The target is a DUF4440 domain-containing protein from Actinoplanes.

Target sequence: MQHEVAAAFEAYEKALISNDVEAILGFFAAGAVRYGLADQQVGLEEQRRWRLAQPPLPPGRFLRDTIISPYGDQVVVVNTRFGYPGRDVLGRQSQTWVRLPEGWRIVAAHVSEPLP

Starting minibinder sequence: MAITLDRDYDAEGYTPREIDVMYEIYVLYSLIQMYKYAKENNPDFANYLSDEQFIKYIERRIERFLRRQQ

Predicted complex (target, then binder):
């Protein structure tokens, strides 16, 4: 259900801005692939290592134009744009969520920014 | 069906310029961490991207950022 994924996505964003690494990882499936702005991780151990070494995101994050798109009842795609005050361009997040026995989990995530 | 979920998280009293700098530092840190990881886990990585090439890339990125601040 797309409302369940909307709630999960909001909880994920809160964990992200608080830099709660174990909470963040709890939103990902065991084999999830993540491509960040400058980084990549295959599986949770690579992601844990990276997030523990990374400083927190700066304050002032905002989200715009979030689109939550169900494809049947087992897959939901979330697309959003994110920004920070003082920066002209918005980044983009794309996430594929799947319904697993343990709940909704991100299996693929991609972050990008357009060139100026 | 699209669901709008606009959110604004606390800027904690920082100015937009300060936040812009903080985000650029976050990205630079990410680049350095990924470079370190790639070298540690890929013995032939230097054949694809040398220390000198990476440092030049970082220098060019910082130069572009500083010009944008002017």
């Amino acid at each position: 259900m797309q409302h369940e994924v909307a709630a999960a996505f909001e909880a994920y964003e809160k964990a992200l801005i608080s830099n709660d690494v174990e909470a963040i990882l709890g939103f990902f499936a065991a084999g999830a692939v993540r491509y960040g702005l400058a980084d990549q991780q295959v599986g949770l151990e690579e992601q844990r290592r990276w997030r523990l070494a990374q400083p927190p995101l700066p304050p002032g994050r905002f989200l715009r134009d979030t689109i939550i798109s169900p494809y049947g009842d087992q897959v939901v795609v979330v697309n959003t744009r994110f920004g920070y005050p003082g920066r002209d361009v918005l980044g983009r997040q794309s996430q594929t969520w799947v319904r697993l026995p343990e709940g909704w989990r991100i299996v693929a995530a991609h972050v990008s920014e357009p060139l100026p | 069906m699209a669901i709008t979920l606009d959110r604004d998280y606390d800027a904690e009293g920082y100015t937009p310029r300060e936040i812009d700098v903080m985000y650029e530092i976050y990205v630079l840190y990410s680049l350095i961490q990924m470079y370190k990881y790639a070298k540690e886990n890929n013995p032939d990585f230097a054949n694809y991207l040398s220390d000198e090439q990476f440092i030049k890339y970082i220098e060019r990125r910082i130069e572009r950022f500083l010009r944008r601040q002017q």

All structures and effects on binding described here are a prediction model's plausible guesses, and none has been measured.

## Mutant 1: Y23L/E24Q

With Y23L/E24Q in the binder's first helix, predicted binding is greatly reduced. In the parent sequence, Tyr23 rests against target Pro58, Tyr84 and Arg87 and hydrogen-bonds to Glu113, while Glu24 forms a salt bridge with target Arg87. The mutant gives up the aromatic ring, hydroxyl and negative charge together, and cannot be placed reliably on the target.

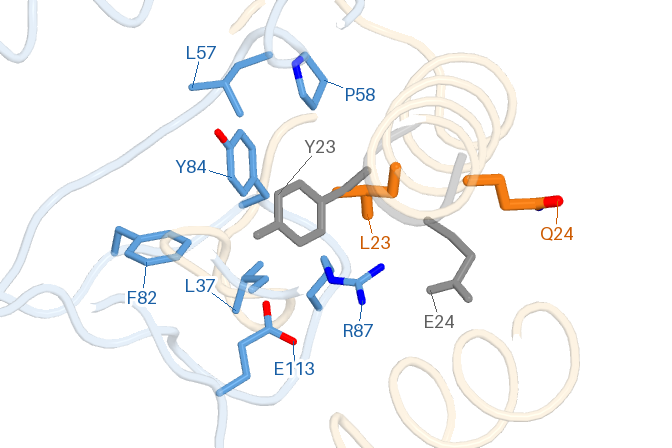
Y23L/E24Q laid onto the parent's pose, with old side chains gray, new ones orange, and target residues, including Pro58, Tyr84, Arg87 and Glu113, blue. Throughout, dashed lines are the polar contacts of just the one model drawn; the description keeps to bonds found in a majority of the models.

## Mutant 2: R7K/S30F

R7K/S30F is expected to reduce affinity. In the binder's N-terminal loop, Lys7 keeps the salt bridge to target Glu10 but loses a backbone hydrogen bond to Arg64. In the first helix, Phe30 trades serine's hydrogen bond with target Gln54 for contact with Trp50. The new packing may not repay the lost polar interactions.

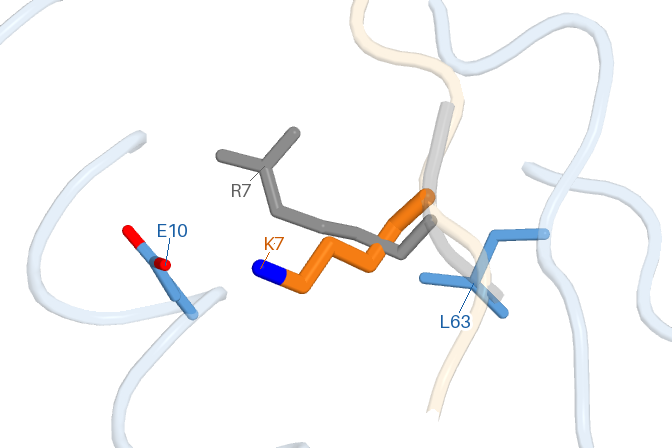
R7K beside target Glu10 and Leu63.

## Mutant 3: Y26W/M34G

Predicted binding improves with Y26W/M34G, both in the first helix, and this becomes the parent sequence. Trp26 reaches target Trp50 and hydrogen-bonds with Gln54 and Pro55, while Gly34 largely gives up methionine's contact with target Ala38. Binder Ser30 switches its hydrogen bond from target Gln54 to Asp39, and binder Gln33 takes up Gln54. Either the larger ring or the room left by glycine could be responsible.

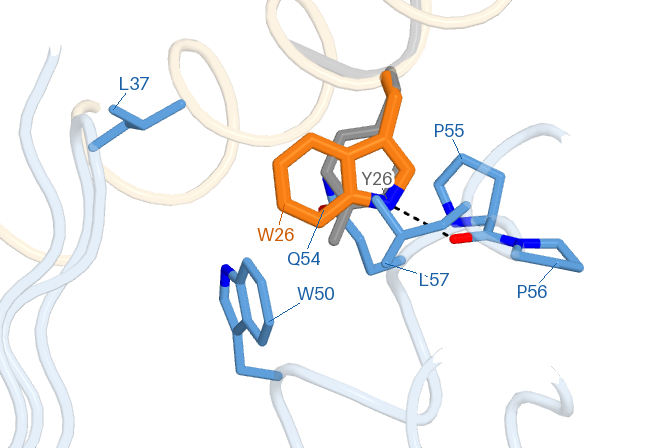
Y26W among target Trp50, Gln54, Pro55 and Leu57.

## Mutant 4: D6E/R68P

D6E/R68P makes predicted binding much weaker, and no dependable bound arrangement emerges. The parent's loop residue Asp6 lies against target Arg64 and hydrogen-bonds to the Asp65 backbone, a geometry that the longer glutamate may miss. Pro68 removes a positive charge near target Arg87, but could distort the end of the binder's second helix.

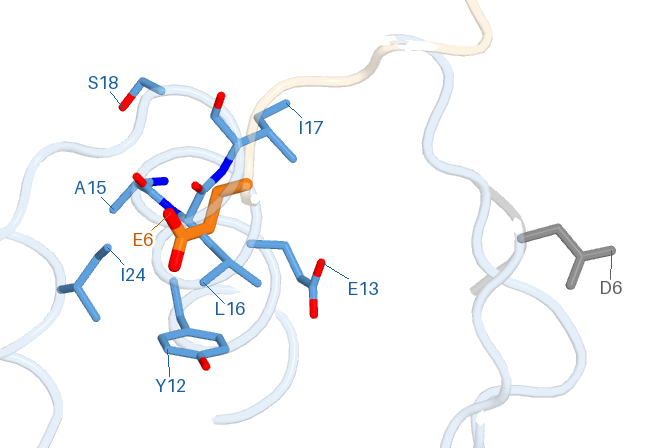
D6E laid onto the parent's pose, with target Glu13, Leu16 and Ile17.

## Mutant 5: W26L/R68E

Predicted binding is reduced for W26L/R68E. Of tryptophan's target partners, Leu26 retains only Pro55, and binder Gln33 loses its hydrogen bond to target Gln54. Glu68 removes a possible repulsion from target Arg87 but finds no lasting partner. The smaller side chain at position 26 is the likelier cause.

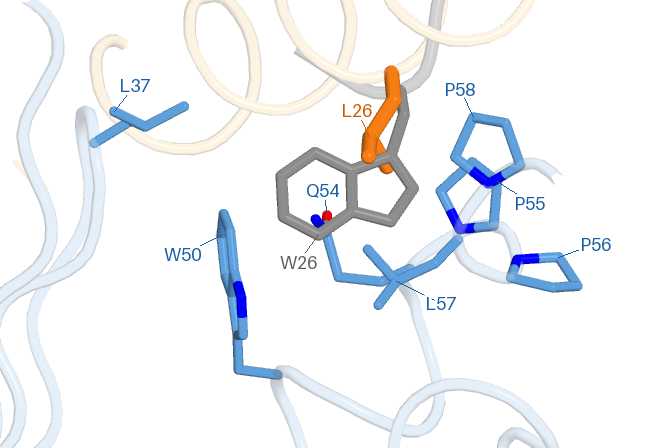
W26L near target Trp50, Gln54 and Pro55.

## Mutant 6: P16L/S30W

P16L/S30W is expected to reduce affinity sharply. In the parent's first helix, Pro16 sits against target Pro85 and Ser30 hydrogen-bonds to target Asp39. Tryptophan may be too bulky for serine's place, although the mutant complex is too uncertain to show this.

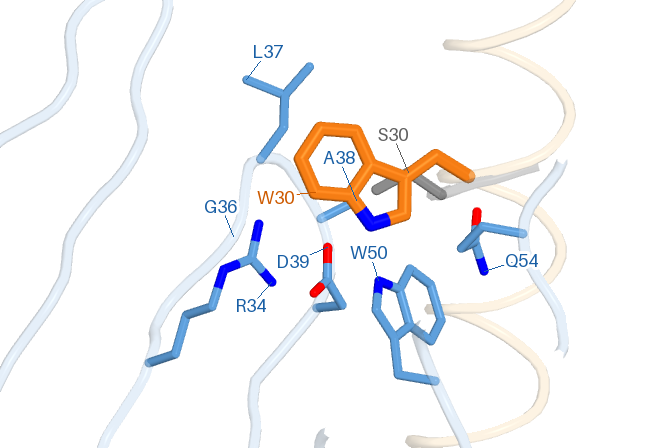
S30W with target Ala38, Asp39, Trp50 and Gln54.

## Mutant 7: L5W/D20F

With L5W/D20F, predicted binding is weaker. Trp5 extends the loop's contacts to target Phe9, Leu63 and Ile68. Phe20 stays against target Gly86 and Arg87 but cannot form aspartate's salt bridge, and binder Glu24 also loses its bridge to Arg87. These charge pairs may matter more than the added hydrophobic surface.

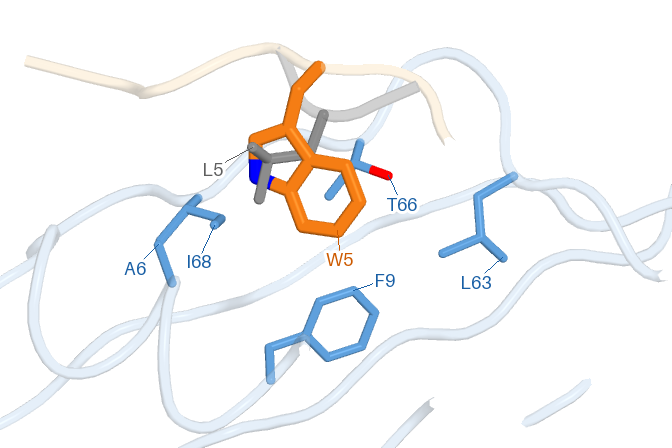
L5W among target Phe9, Leu63, Thr66 and Ile68.

## Mutant 8: A2L/Y23P

A2L/Y23P greatly reduces predicted binding and leaves the binder's placement unresolved. In the parent, Ala2 touches target Ile67, and Tyr23 fits among target Leu57, Pro58, Tyr84 and Arg87. Proline cannot fill that space and lacks the backbone NH that a helix uses for hydrogen bonding, making it the stronger suspect.

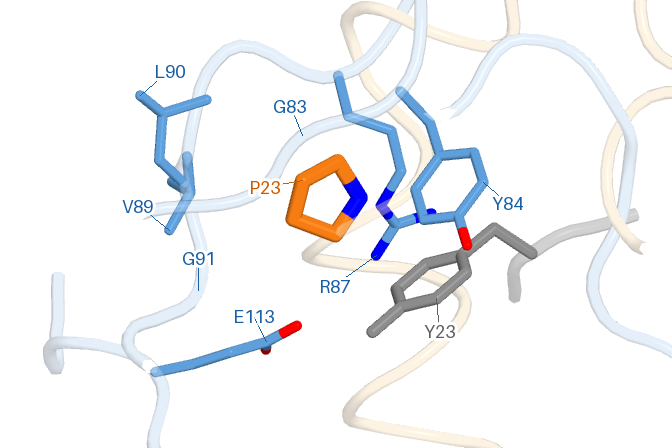
Y23P laid onto the parent's pose, near target Tyr84, Arg87 and Glu113.

## Mutant 9: D6I/A11G

Predicted binding falls steeply with the loop mutations D6I/A11G, and no convincing complex forms. Isoleucine's side chain cannot reproduce the hydrogen bond from Asp6 to the backbone of target Asp65. Ala11 only grazes target Pro59 and Gly60, but glycine there may loosen the loop.

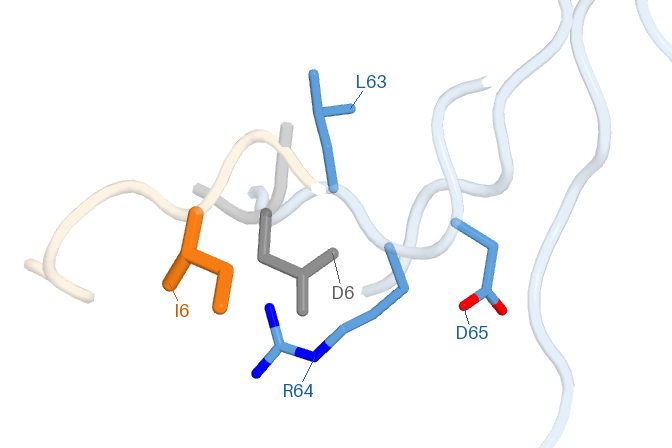
D6I beside target Leu63, Arg64 and Asp65.

## Mutant 10: P16L/I19V

For P16L/I19V, at the start of the first helix, predicted binding is much weaker. Leu16 still meets target Pro85, whereas the shorter Val19 loses it and keeps only Tyr84. Proline also suits a helix's first turn, so replacing it may carry a structural cost. The modest contact changes do not explain so large a drop.

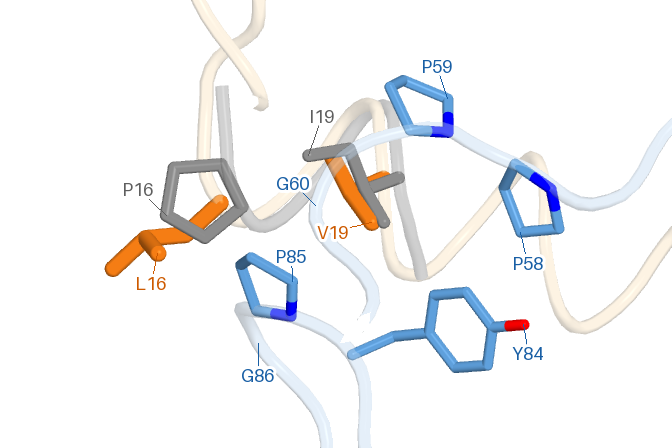
P16L/I19V near target Tyr84 and Pro85.

## Mutant 11: Y23K/E24W

A large loss of affinity is expected from Y23K/E24W, whose position on the target is uncertain. Lysine replaces a well-surrounded aromatic ring with a positive charge near target Arg87, and tryptophan removes an acid that pairs with that arginine. Both changes plausibly spoil the local charge match.

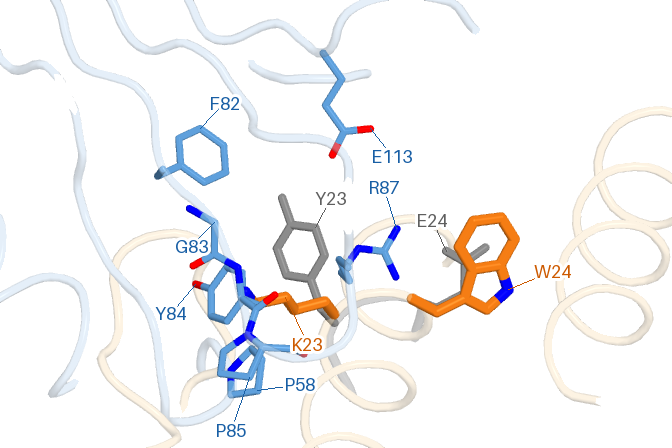
Y23K/E24W laid onto the parent's pose, by target Pro58, Tyr84 and Arg87.

## Mutant 12: W26L/G34M

W26L/G34M weakens predicted binding. Leu26 touches target Pro55 and Leu57 but loses Trp50 and Gln54. The restored Met34 leans on target Asp39, while binder Tyr37 loses its hold on target Gln40 and Glu46. Methionine's bulk may hold this end of the helix away from the target.

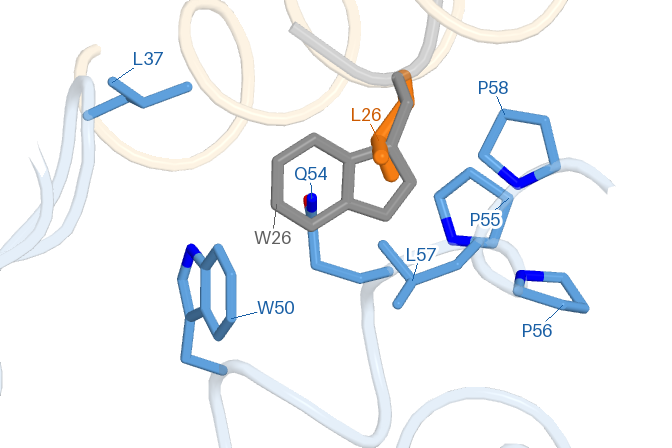
W26L with target Trp50, Pro55 and Leu57.

## Mutant 13: R7H/P16I

Predicted binding is reduced with R7H/P16I. His7 keeps the backbone pairing with target Leu63 but, being shorter and mostly neutral, loses the salt bridge to Glu10. Ile16 still contacts target Pro85, yet further along the helix Asp20 and Glu24 lose interactions with target Arg87. Either site could account for the decline.

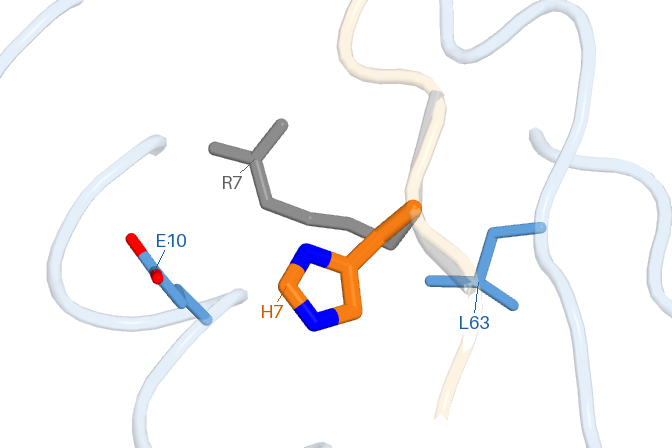
R7H beside target Glu10 and Leu63.

## Mutant 14: Y29R/R61M

Y29R/R61M is expected to reduce affinity greatly. Arg29 touches target Pro55 as tyrosine does, and Met61, in the second helix, removes a positive charge near target Arg87 without making steady contact. Binder Asp20 and Trp26 lose backbone hydrogen bonds, but others appear near the binder's N-terminus, so the contacts leave the size of the effect unexplained.

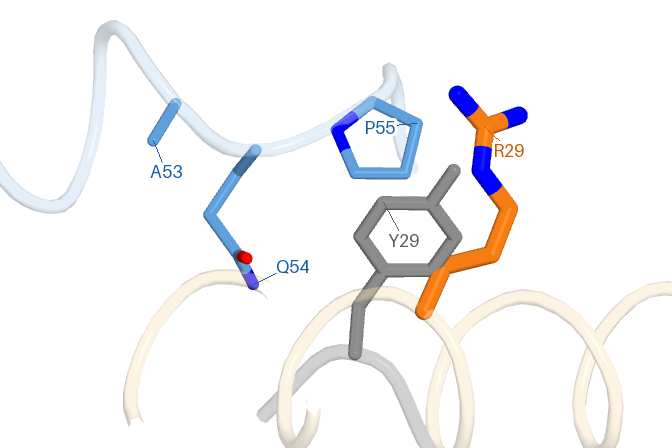
Y29R near target Ala53, Gln54 and Pro55.

## Mutant 15: I3V/W26Y

With I3V/W26Y, predicted binding is stronger, and this becomes the parent sequence. Val3 leaves target Gln2 and only brushes the strand from Thr66 to Ile68. Tyr26 gives up target Trp50 but lies along Gln54, Pro55, Pro56 and Leu57, keeping its backbone hydrogen bond to Gln54. Binder Ile19 gains contact with target Pro58, and binder Ser30 hydrogen-bonds to the backbone of target Ala38. The helix may sit more snugly, though neither mutation can be credited alone.

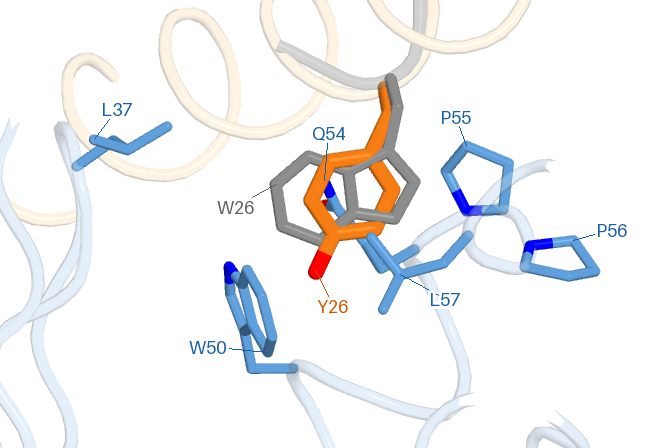
W26Y along target Gln54, Pro55, Pro56 and Leu57.

## Mutant 16: R7Y/D20S

R7Y/D20S lowers predicted binding. Tyr7 adds contact with target Phe9 and Thr66, and Ser20 hydrogen-bonds to the backbone of target Gly86. However, the salt bridges from these positions to target Glu10 and Arg87 disappear, and the neutral contacts apparently do not make up for them.

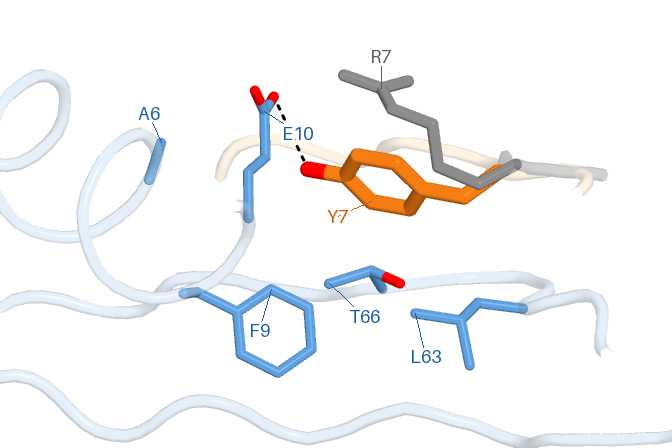
R7Y among target Phe9, Glu10, Leu63 and Thr66.

## What the target wants from a binder

The best design is mutant 15, with much stronger predicted binding than the start and a confidently modelled interface.

Final sequence: MAVTLDRDYDAEGYTPREIDVMYEIYVLYSLIQGYKYAKENNPDFANYLSDEQFIKYIERRIERFLRRQQ

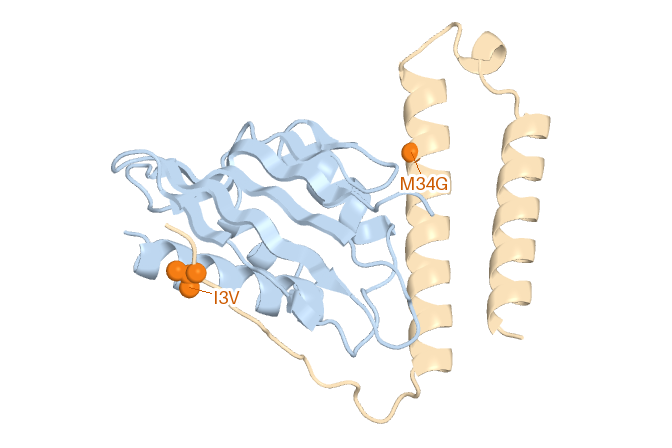
The final complex, with the target pale blue, the binder pale orange, and side chains that differ from the start as orange spheres.

Because position 26 returns to tyrosine, the net change is just I3V/M34G. Mutations always come in pairs here, so preferences at single positions remain inferences.

The predictions favor a binder loop whose backbone hydrogen-bonds along target Gly60 to Thr66. Within that loop, they favor a short, polar Asp6 and an Arg7 that reaches target Glu10, with binder Tyr9 resting against target Ile17 and Leu63.

In the first helix, they favor Pro16 and Ile19 against target Pro85, and the acids Asp20 and Glu24 facing target Arg87. Aromatic rings at binder positions 23, 26 and 29 suit the target's proline-rich stretch from Pro55 to Pro58, probably because flat rings stack well on proline. Small residues at 30 and 34 appear to let binder Gln33 reach target Gln54 and binder Tyr37 reach target Glu46.

The predictions disfavor trading salt bridges for extra packing, replacing those aromatic rings, adding bulk at 30 or 34, and introducing proline within a helix.